# A nanobody on the strands and loops of an arabinanase domain-containing protein

The surface this nanobody covers is a stretch of strands and loops, where aromatic and other nonpolar side chains lie among arginines and exposed backbone. It belongs to a Bacteroidota target, the extracellular endo-alpha-(1->5)-L-arabinanase C-terminal domain-containing protein. All structures and binding effects described here are computed predictions, not laboratory measurements.

Target sequence: MKHLIAVLLLFGCLSTYAQSGIDGDWKGTRETPNGTMEINYTFKVEGTTLTGIWKTQFGERKIENGKVDGKKFSYTVSFNEMTINNTGELVSDDEIVTKNERGEMKLARVKKEN

Starting nanobody: QVQLVESGGGLVQAGGSLRLSCAASGSTSGILYMGWYRQAPGKQRELVAAISSEGGTKYGDFVKGRFTISRGNAKNTVYLQMNSLSVEDTAVYYCAALSFGDTPGLEVYWGQGTQVTVSS

The predicted pose of the binder on its target:
Amino acid sequence: MKHLIAVLLLFGCLSTYAQSGIDGDWKGTRETPNGTMEINYTFKVEGTTLTGIWKTQFGERKIENGKVDGKKFSYTVSFNEMTINNTGELVSDDEIVTKNERGEMKLARVKKEN
Amino acid sequence: QVQLVESGGGLVQAGGSLRLSCAASGSTSGILYMGWYRQAPGKQRELVAAISSEGGTKYGDFVKGRFTISRGNAKNTVYLQMNSLSVEDTAVYYCAALSFGDTPGLEVYWGQGTQVTVSS
Repeated sequence: MKHLIAVLLLFGCLSTYAQSGIDGDWKGTRETPNGTMEINYTFKVEGTTLTGIWKTQFGERKIENGKVDGKKFSYTVSFNEMTINNTGELVSDDEIVTKNERGEMKLARVKKEN
Repeated sequence: QVQLVESGGGLVQAGGSLRLSCAASGSTSGILYMGWYRQAPGKQRELVAAISSEGGTKYGDFVKGRFTISRGNAKNTVYLQMNSLSVEDTAVYYCAALSFGDTPGLEVYWGQGTQVTVSS
């Protein structure tokens, strides 16, 4: 009984980690000529579908057309008749690199303080 | 590049109203948000209001329904209608824009600011 419960919990935890590699809250910062930009993302993966929110100091927007292939993903942001195509890759447990036609940015996982 | 020009600031009695305007020029097709920040002496700059390219709005908690941000027909102009003004609203008000311009990545652009002074 006790050994069976422990095995099920361990198996469940391993499955959760595999599916949540891209899941979570992420923070990107970049220096620009007009000041420092901070962009926050919340990503959720369900199968090959990525959903999420892109947050700035002015407000938030949903990402669109999100797709996941292993550690790589893509999505778009549409506004004012423009569409910005983005790709990303989980390069370590706590680091994503995102790219679009304008450049790239590193995202760090936002963790709750212990 | 985006240039922002504010107008409409000035001196107003407590309880009064002002309407601020901000016009954007230059590479404006990439603007995601426009809005207003303010900075009073000795305080940090704080969000007053923002409006997205789709018309969604956000207000600072201190606004409490007294201010309304709106966009002009051309969508490169935003307005801030400020009602029920009090002395605590005295500050320099800055127009701001978050944009994908001709420069890689997102940029924040700032106007020069317009003084709003509320007298008791």

Numbering runs sequentially along each chain, without an antibody scheme. Each trial makes one replacement in the binder and is compared with the baseline, the best design so far.

## CDR2 and the middle of CDR3

Is a colleague correct to suspect that E54A binds more poorly than the baseline? Yes, predicted binding is far worse. The binder's Glu54, in CDR2, forms a salt bridge with the target's Arg61. Alanine has neither the charge nor the reach for that pairing, which may explain why the variant cannot be placed reliably on the target.

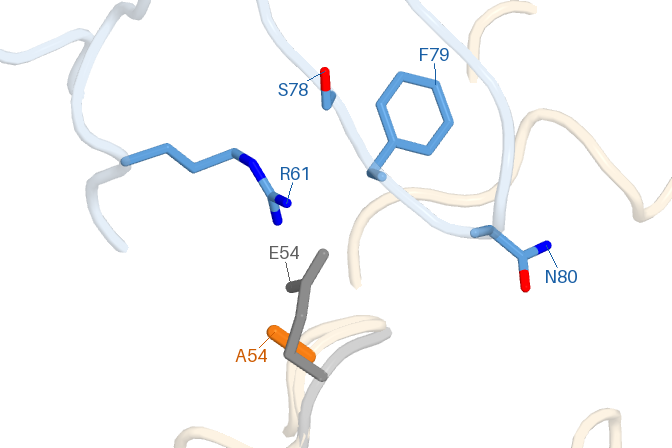
E54A is laid onto the earlier pose, with the old side chain gray, the new one orange, and target residues Arg61, Phe79 and Asn80 blue. These views use one predicted model apiece and draw its polar contacts as dashes; the description keeps to bonds found in a majority of the models.

Is P104V likely to strengthen binding? No, it is predicted to be neutral. The binder's Pro104, in CDR3, hydrogen-bonds through its backbone to the target's Arg30 and rests against target Arg102. Valine keeps the bond and leans on target Gly103 and Glu104 instead, apparently an even trade.

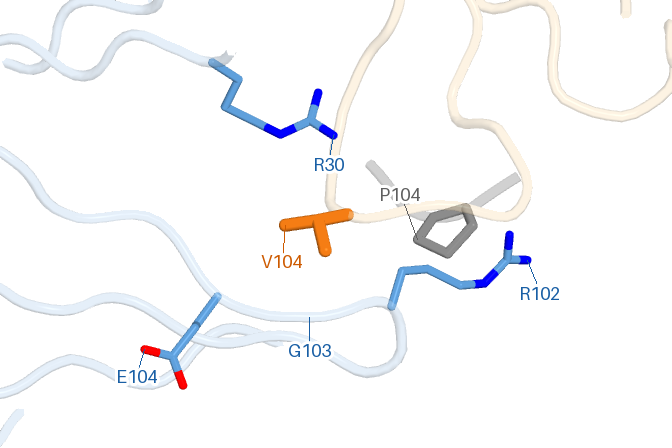
P104V is shown with target residues Arg30, Arg102, Gly103 and Glu104.

What is the verdict on G105W: tighter, looser or the same? About the same, as modelled. The binder's Gly105 only grazes the target's Arg30 and Arg102. Tryptophan lies against Arg30, but binder Phe100 loses contact with target Trp54, perhaps cancelling the gain.

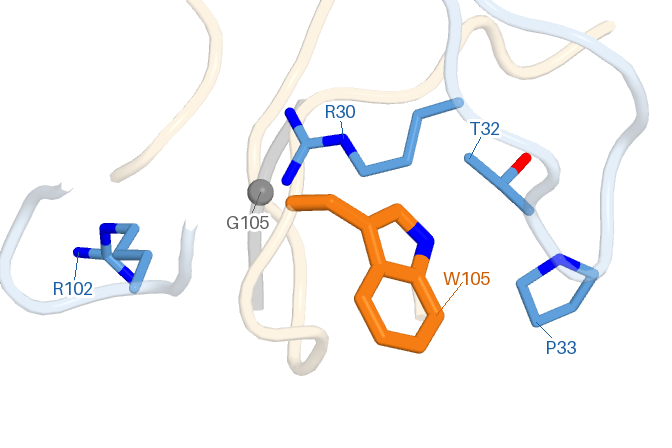
G105W appears beside target residues Arg30, Thr32, Pro33 and Arg102.

## Around the target's Arg61

True or false: does E54Q strengthen binding? False; computed binding is much weaker. Glutamine is about the size of the binder's Glu54 but cannot form its salt bridge with target Arg61, and no dependable pose emerges. Taken with alanine, this suggests that the negative charge itself matters.

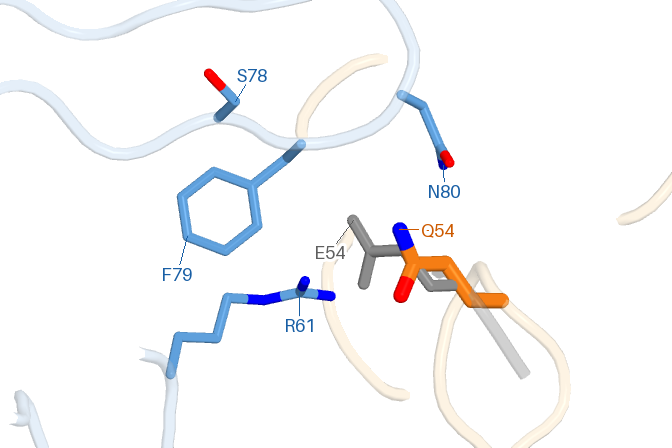
E54Q is shown with target residues Arg61, Ser78, Phe79 and Asn80.

Is there any binding penalty from Y33F? Yes, a penalty is predicted. The binder's Tyr33, in CDR1, lies against target Phe58, Gly59 and Arg61 and hydrogen-bonds to the backbone of target Glu60. Phenylalanine lacks only the hydroxyl, so that group probably helps seat the ring. The variant's placement is too uncertain to describe its contacts.

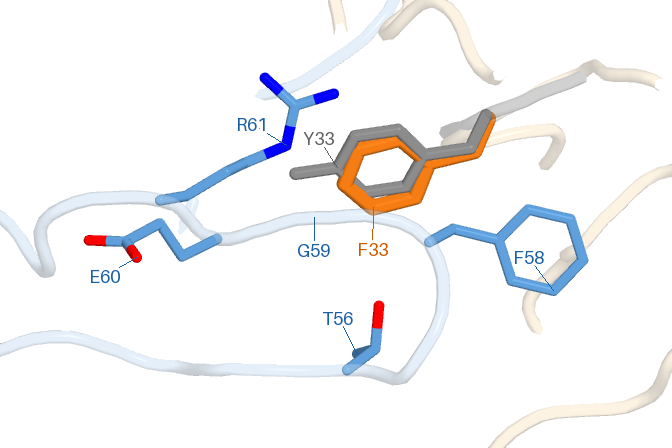
Y33F appears with target residues Phe58, Gly59, Glu60 and Arg61.

## Along CDR3

Does binding get better or worse with F100R? Most likely neither, according to the prediction. The binder's Phe100 nestles among target Trp54, Phe79 and Ile84, whereas arginine meets target Met82 and forms a salt bridge with target Glu101. Nearby contacts shift too: binder Tyr33 gains target Phe79 but loses its bond to target Glu60. The new contacts seem to offset the old, and that particular bond looks dispensable here.

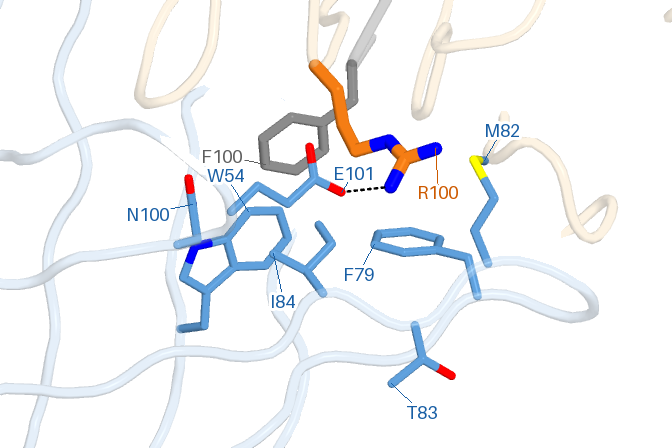
F100R is shown among target residues Trp54, Phe79, Met82, Ile84 and Glu101.

Is it true, as a colleague thinks, that E107F weakens binding? Yes, and the predicted loss is large. The binder's Glu107 only brushes target Thr32 and Met37, yet the phenylalanine variant has no trustworthy pose. These faint contacts do not explain the result.

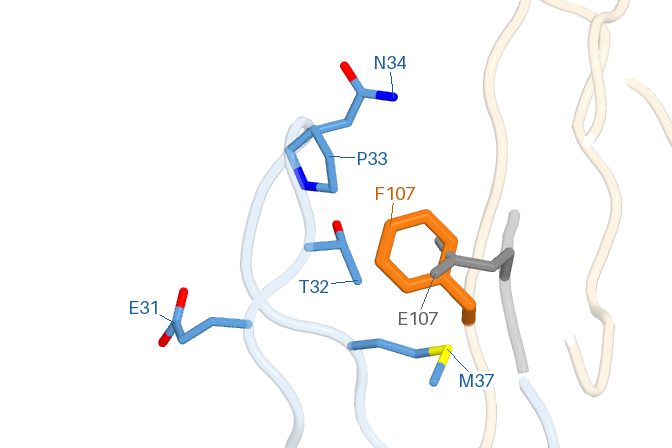
E107F appears near target residues Thr32, Pro33, Asn34 and Met37.

Is G105Y likely to tighten binding? No, the expected effect is neutral. Unlike glycine, tyrosine settles against target Arg30, but binder Phe100 parts from target Trp54 and binder Val108 from target Met37. As with tryptophan, a ring seems to fit at the expense of packing elsewhere. The starting design remains the baseline.

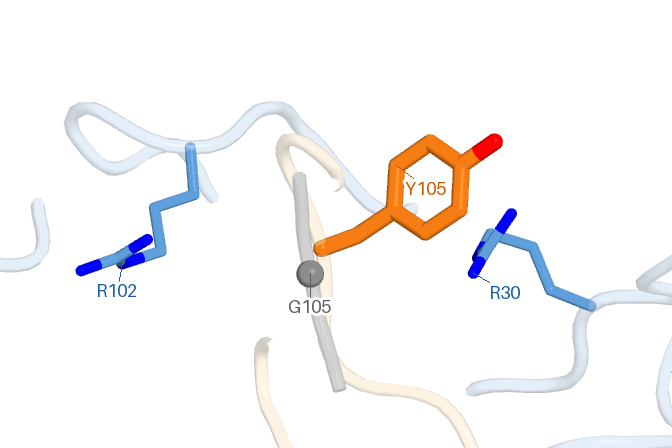
G105Y is shown with target residues Arg30 and Arg102.

Tighter, looser or the same with P104R? Tighter, by prediction, and this replacement joins the baseline. Arginine keeps the backbone hydrogen bond to target Arg30, although it brings a like charge close to that residue. Binder Gly105 gains a backbone-to-backbone bond with target Arg102, while binder Leu98 loses target Met37. The loop may settle more favorably, but the arginine's own contacts offer no clear reason.

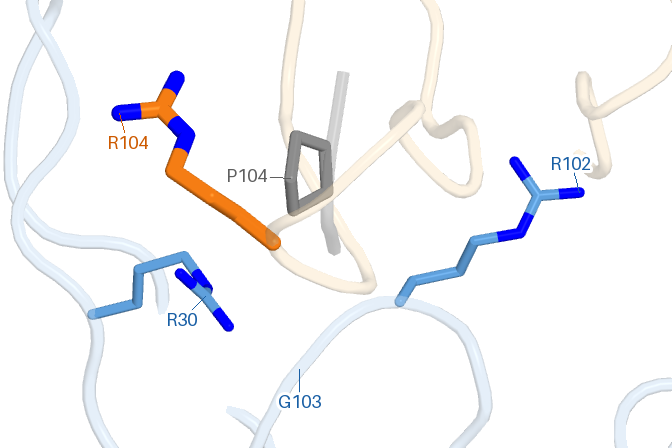
P104R appears with target residues Arg30, Arg102 and Gly103.

Is it true or false that G101W strengthens binding? False; modelled binding weakens. Tryptophan retains the backbone hydrogen bond from binder Gly101 to target Arg102 and adds packing on that arginine. Binder Glu54 also gains a bond to the backbone of target Asn80. Added contacts do not account for the loss; possibly the loop needs the backbone freedom of glycine.

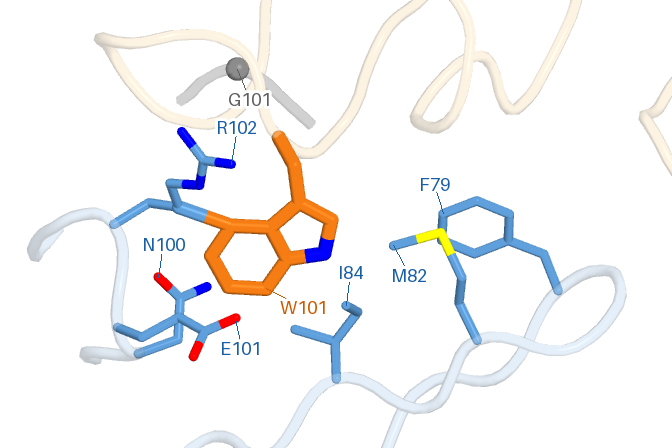
G101W is shown with target residues Met82, Ile84, Asn100 and Arg102.

Does R104G carry a binding penalty? Yes, in the prediction it does. The backbone at binder position 104 now bonds to target Asn100 instead of target Arg30, and binder Phe100 and Gly105 lose their respective packing and hydrogen bond with target Arg102. Removing the like charge brings no net benefit, perhaps because glycine lets the loop shift.

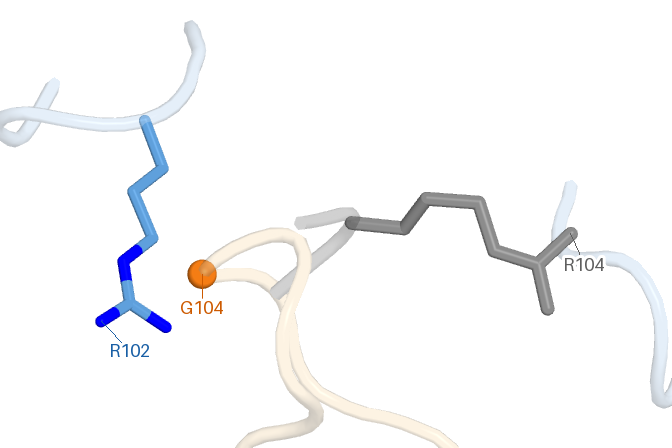
R104G is shown near target Arg102, with the old binder laid onto the new pose.

## Beside the target's Phe79 and Met82

Can you tell whether S53R makes binding worse or better? Better, the prediction says, and it is carried forward with P104R. The binder's Ser53, in CDR2, scarcely reaches the target, while arginine lies against target Phe79 and Met82. Its long hydrocarbon stem plausibly suits these nonpolar side chains.

Around it, binder Tyr33 gains target Phe79, and binder Glu54 gains packing on target Asn80 and a bond to its backbone. These additions apparently outweigh the separation of binder Leu32 from target Trp54 and Arg61, and of binder Phe100 from target Phe79.

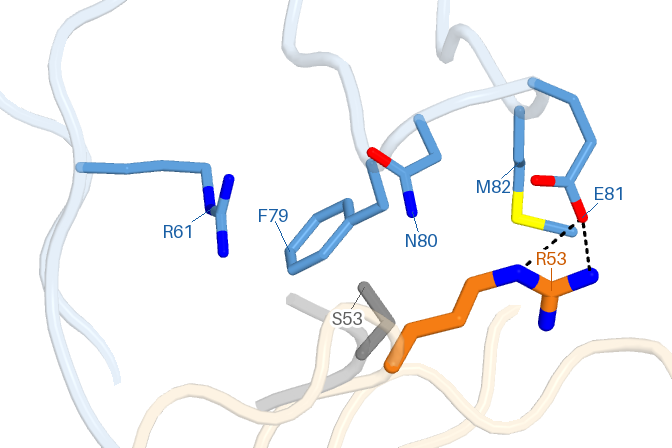
S53R appears with target residues Arg61, Phe79, Asn80 and Met82.

## The ends of CDR3

Is a colleague correct that S99A binds more poorly than the baseline? No, predicted binding is comparable. Neither serine nor alanine at binder position 99 makes a lasting contact with the target, so the hydroxyl seems to contribute little. Serine stays.

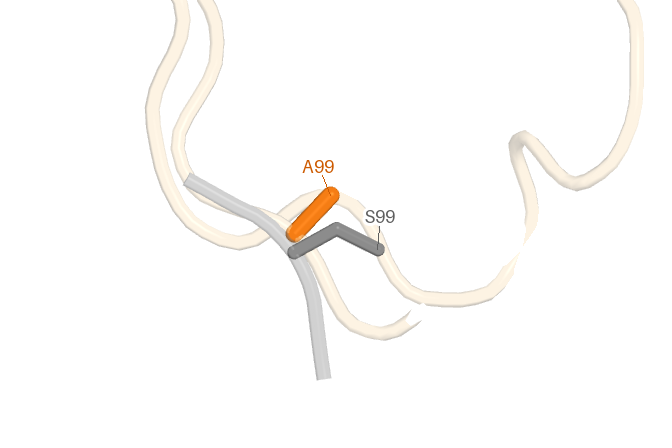
S99A is shown with no target residue close enough to draw.

Is V108L likely to improve binding? No, it is computed to be about neutral. The binder's Val108 touches target Phe58, and the longer leucine reaches target Met37 as well. Binder Leu106 and Trp110 gain contacts, but binder Arg104 loses target Pro33, and binder Glu107 loses target Thr32 and Asn34. Contact seems merely redistributed, and valine stays.

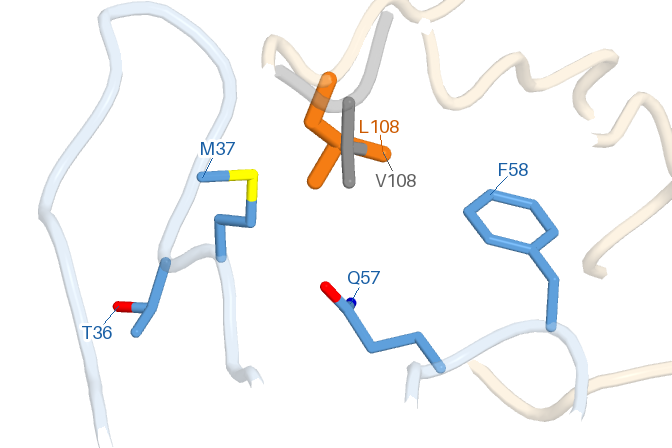
V108L appears with target residues Thr36, Met37, Gln57 and Phe58.

## The arginines of CDR2 and CDR3

What is your verdict on R53V: tighter, looser or unchanged? Looser, as predicted. Valine keeps contact with target Phe79 but not target Met82. Binder Leu32 and Tyr33 return toward their earlier contacts, while binder Glu54 loses target Phe79 and its bond to target Asn80. Since serine also trails arginine, reach may matter more here than nonpolar character alone.

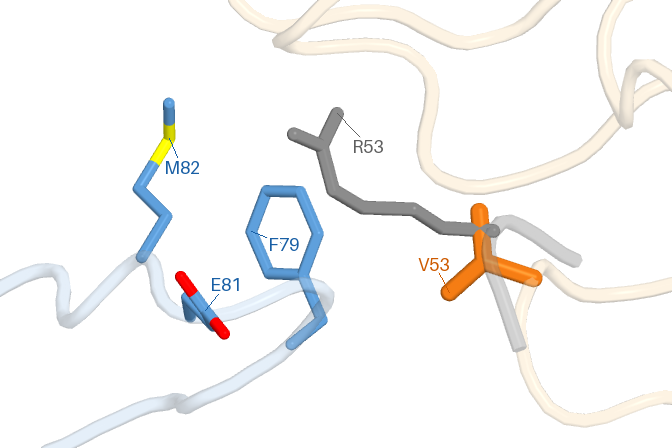
R53V is shown with target residues Phe79, Glu81 and Met82.

True or false: does R104P strengthen binding? False; binding is predicted to weaken. In this baseline, binder Arg104 rests on target Pro33, whereas proline only skims target Arg30 and Arg102. Binder Gly105 regains its backbone bond with target Arg102 despite the poorer outcome, so that bond alone is unlikely to explain the earlier advantage of arginine.

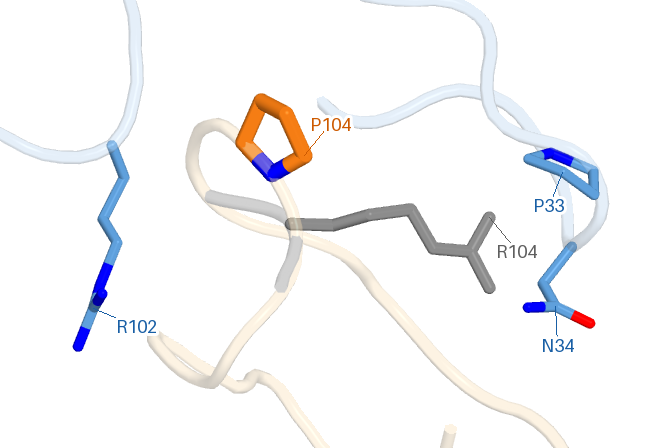
R104P appears with target residues Pro33, Asn34 and Arg102.

## The whole interface

The best design is S53R/P104R, with a confidently modelled interface and predicted binding far better than that of the start.

Final nanobody: QVQLVESGGGLVQAGGSLRLSCAASGSTSGILYMGWYRQAPGKQRELVAAISREGGTKYGDFVKGRFTISRGNAKNTVYLQMNSLSVEDTAVYYCAALSFGDTRGLEVYWGQGTQVTVSS

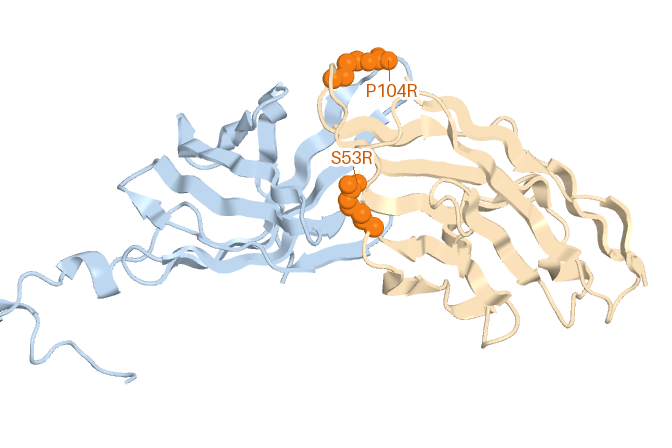
The final complex shows the target in pale blue and the binder in pale orange, with the S53R/P104R side chains as orange spheres.

The predictions favor a negative charge at binder position 54, facing target Arg61, and a long side chain such as arginine at 53, spanning target Phe79 and Met82. They prefer tyrosine to phenylalanine at binder position 33. That ring joins binder Tyr37, Ala50, Ala96, Leu98 and Val108 around target Phe58, although most of this cluster is untested.

In the binder's CDR3, they favor glycine at 101, arginine at 104 and glutamate at 107, which finally contact target Arg102, Pro33, and Thr32 with Asn34, respectively. Binder positions 99, 100, 105 and 108 tolerate the replacements tried, without predicted gain. The binder changes to avoid, on this computed evidence, are neutralizing Glu54, removing the hydroxyl of Tyr33, exchanging Arg53 or Arg104 for a small residue, and putting a bulky aromatic at 101 or 107.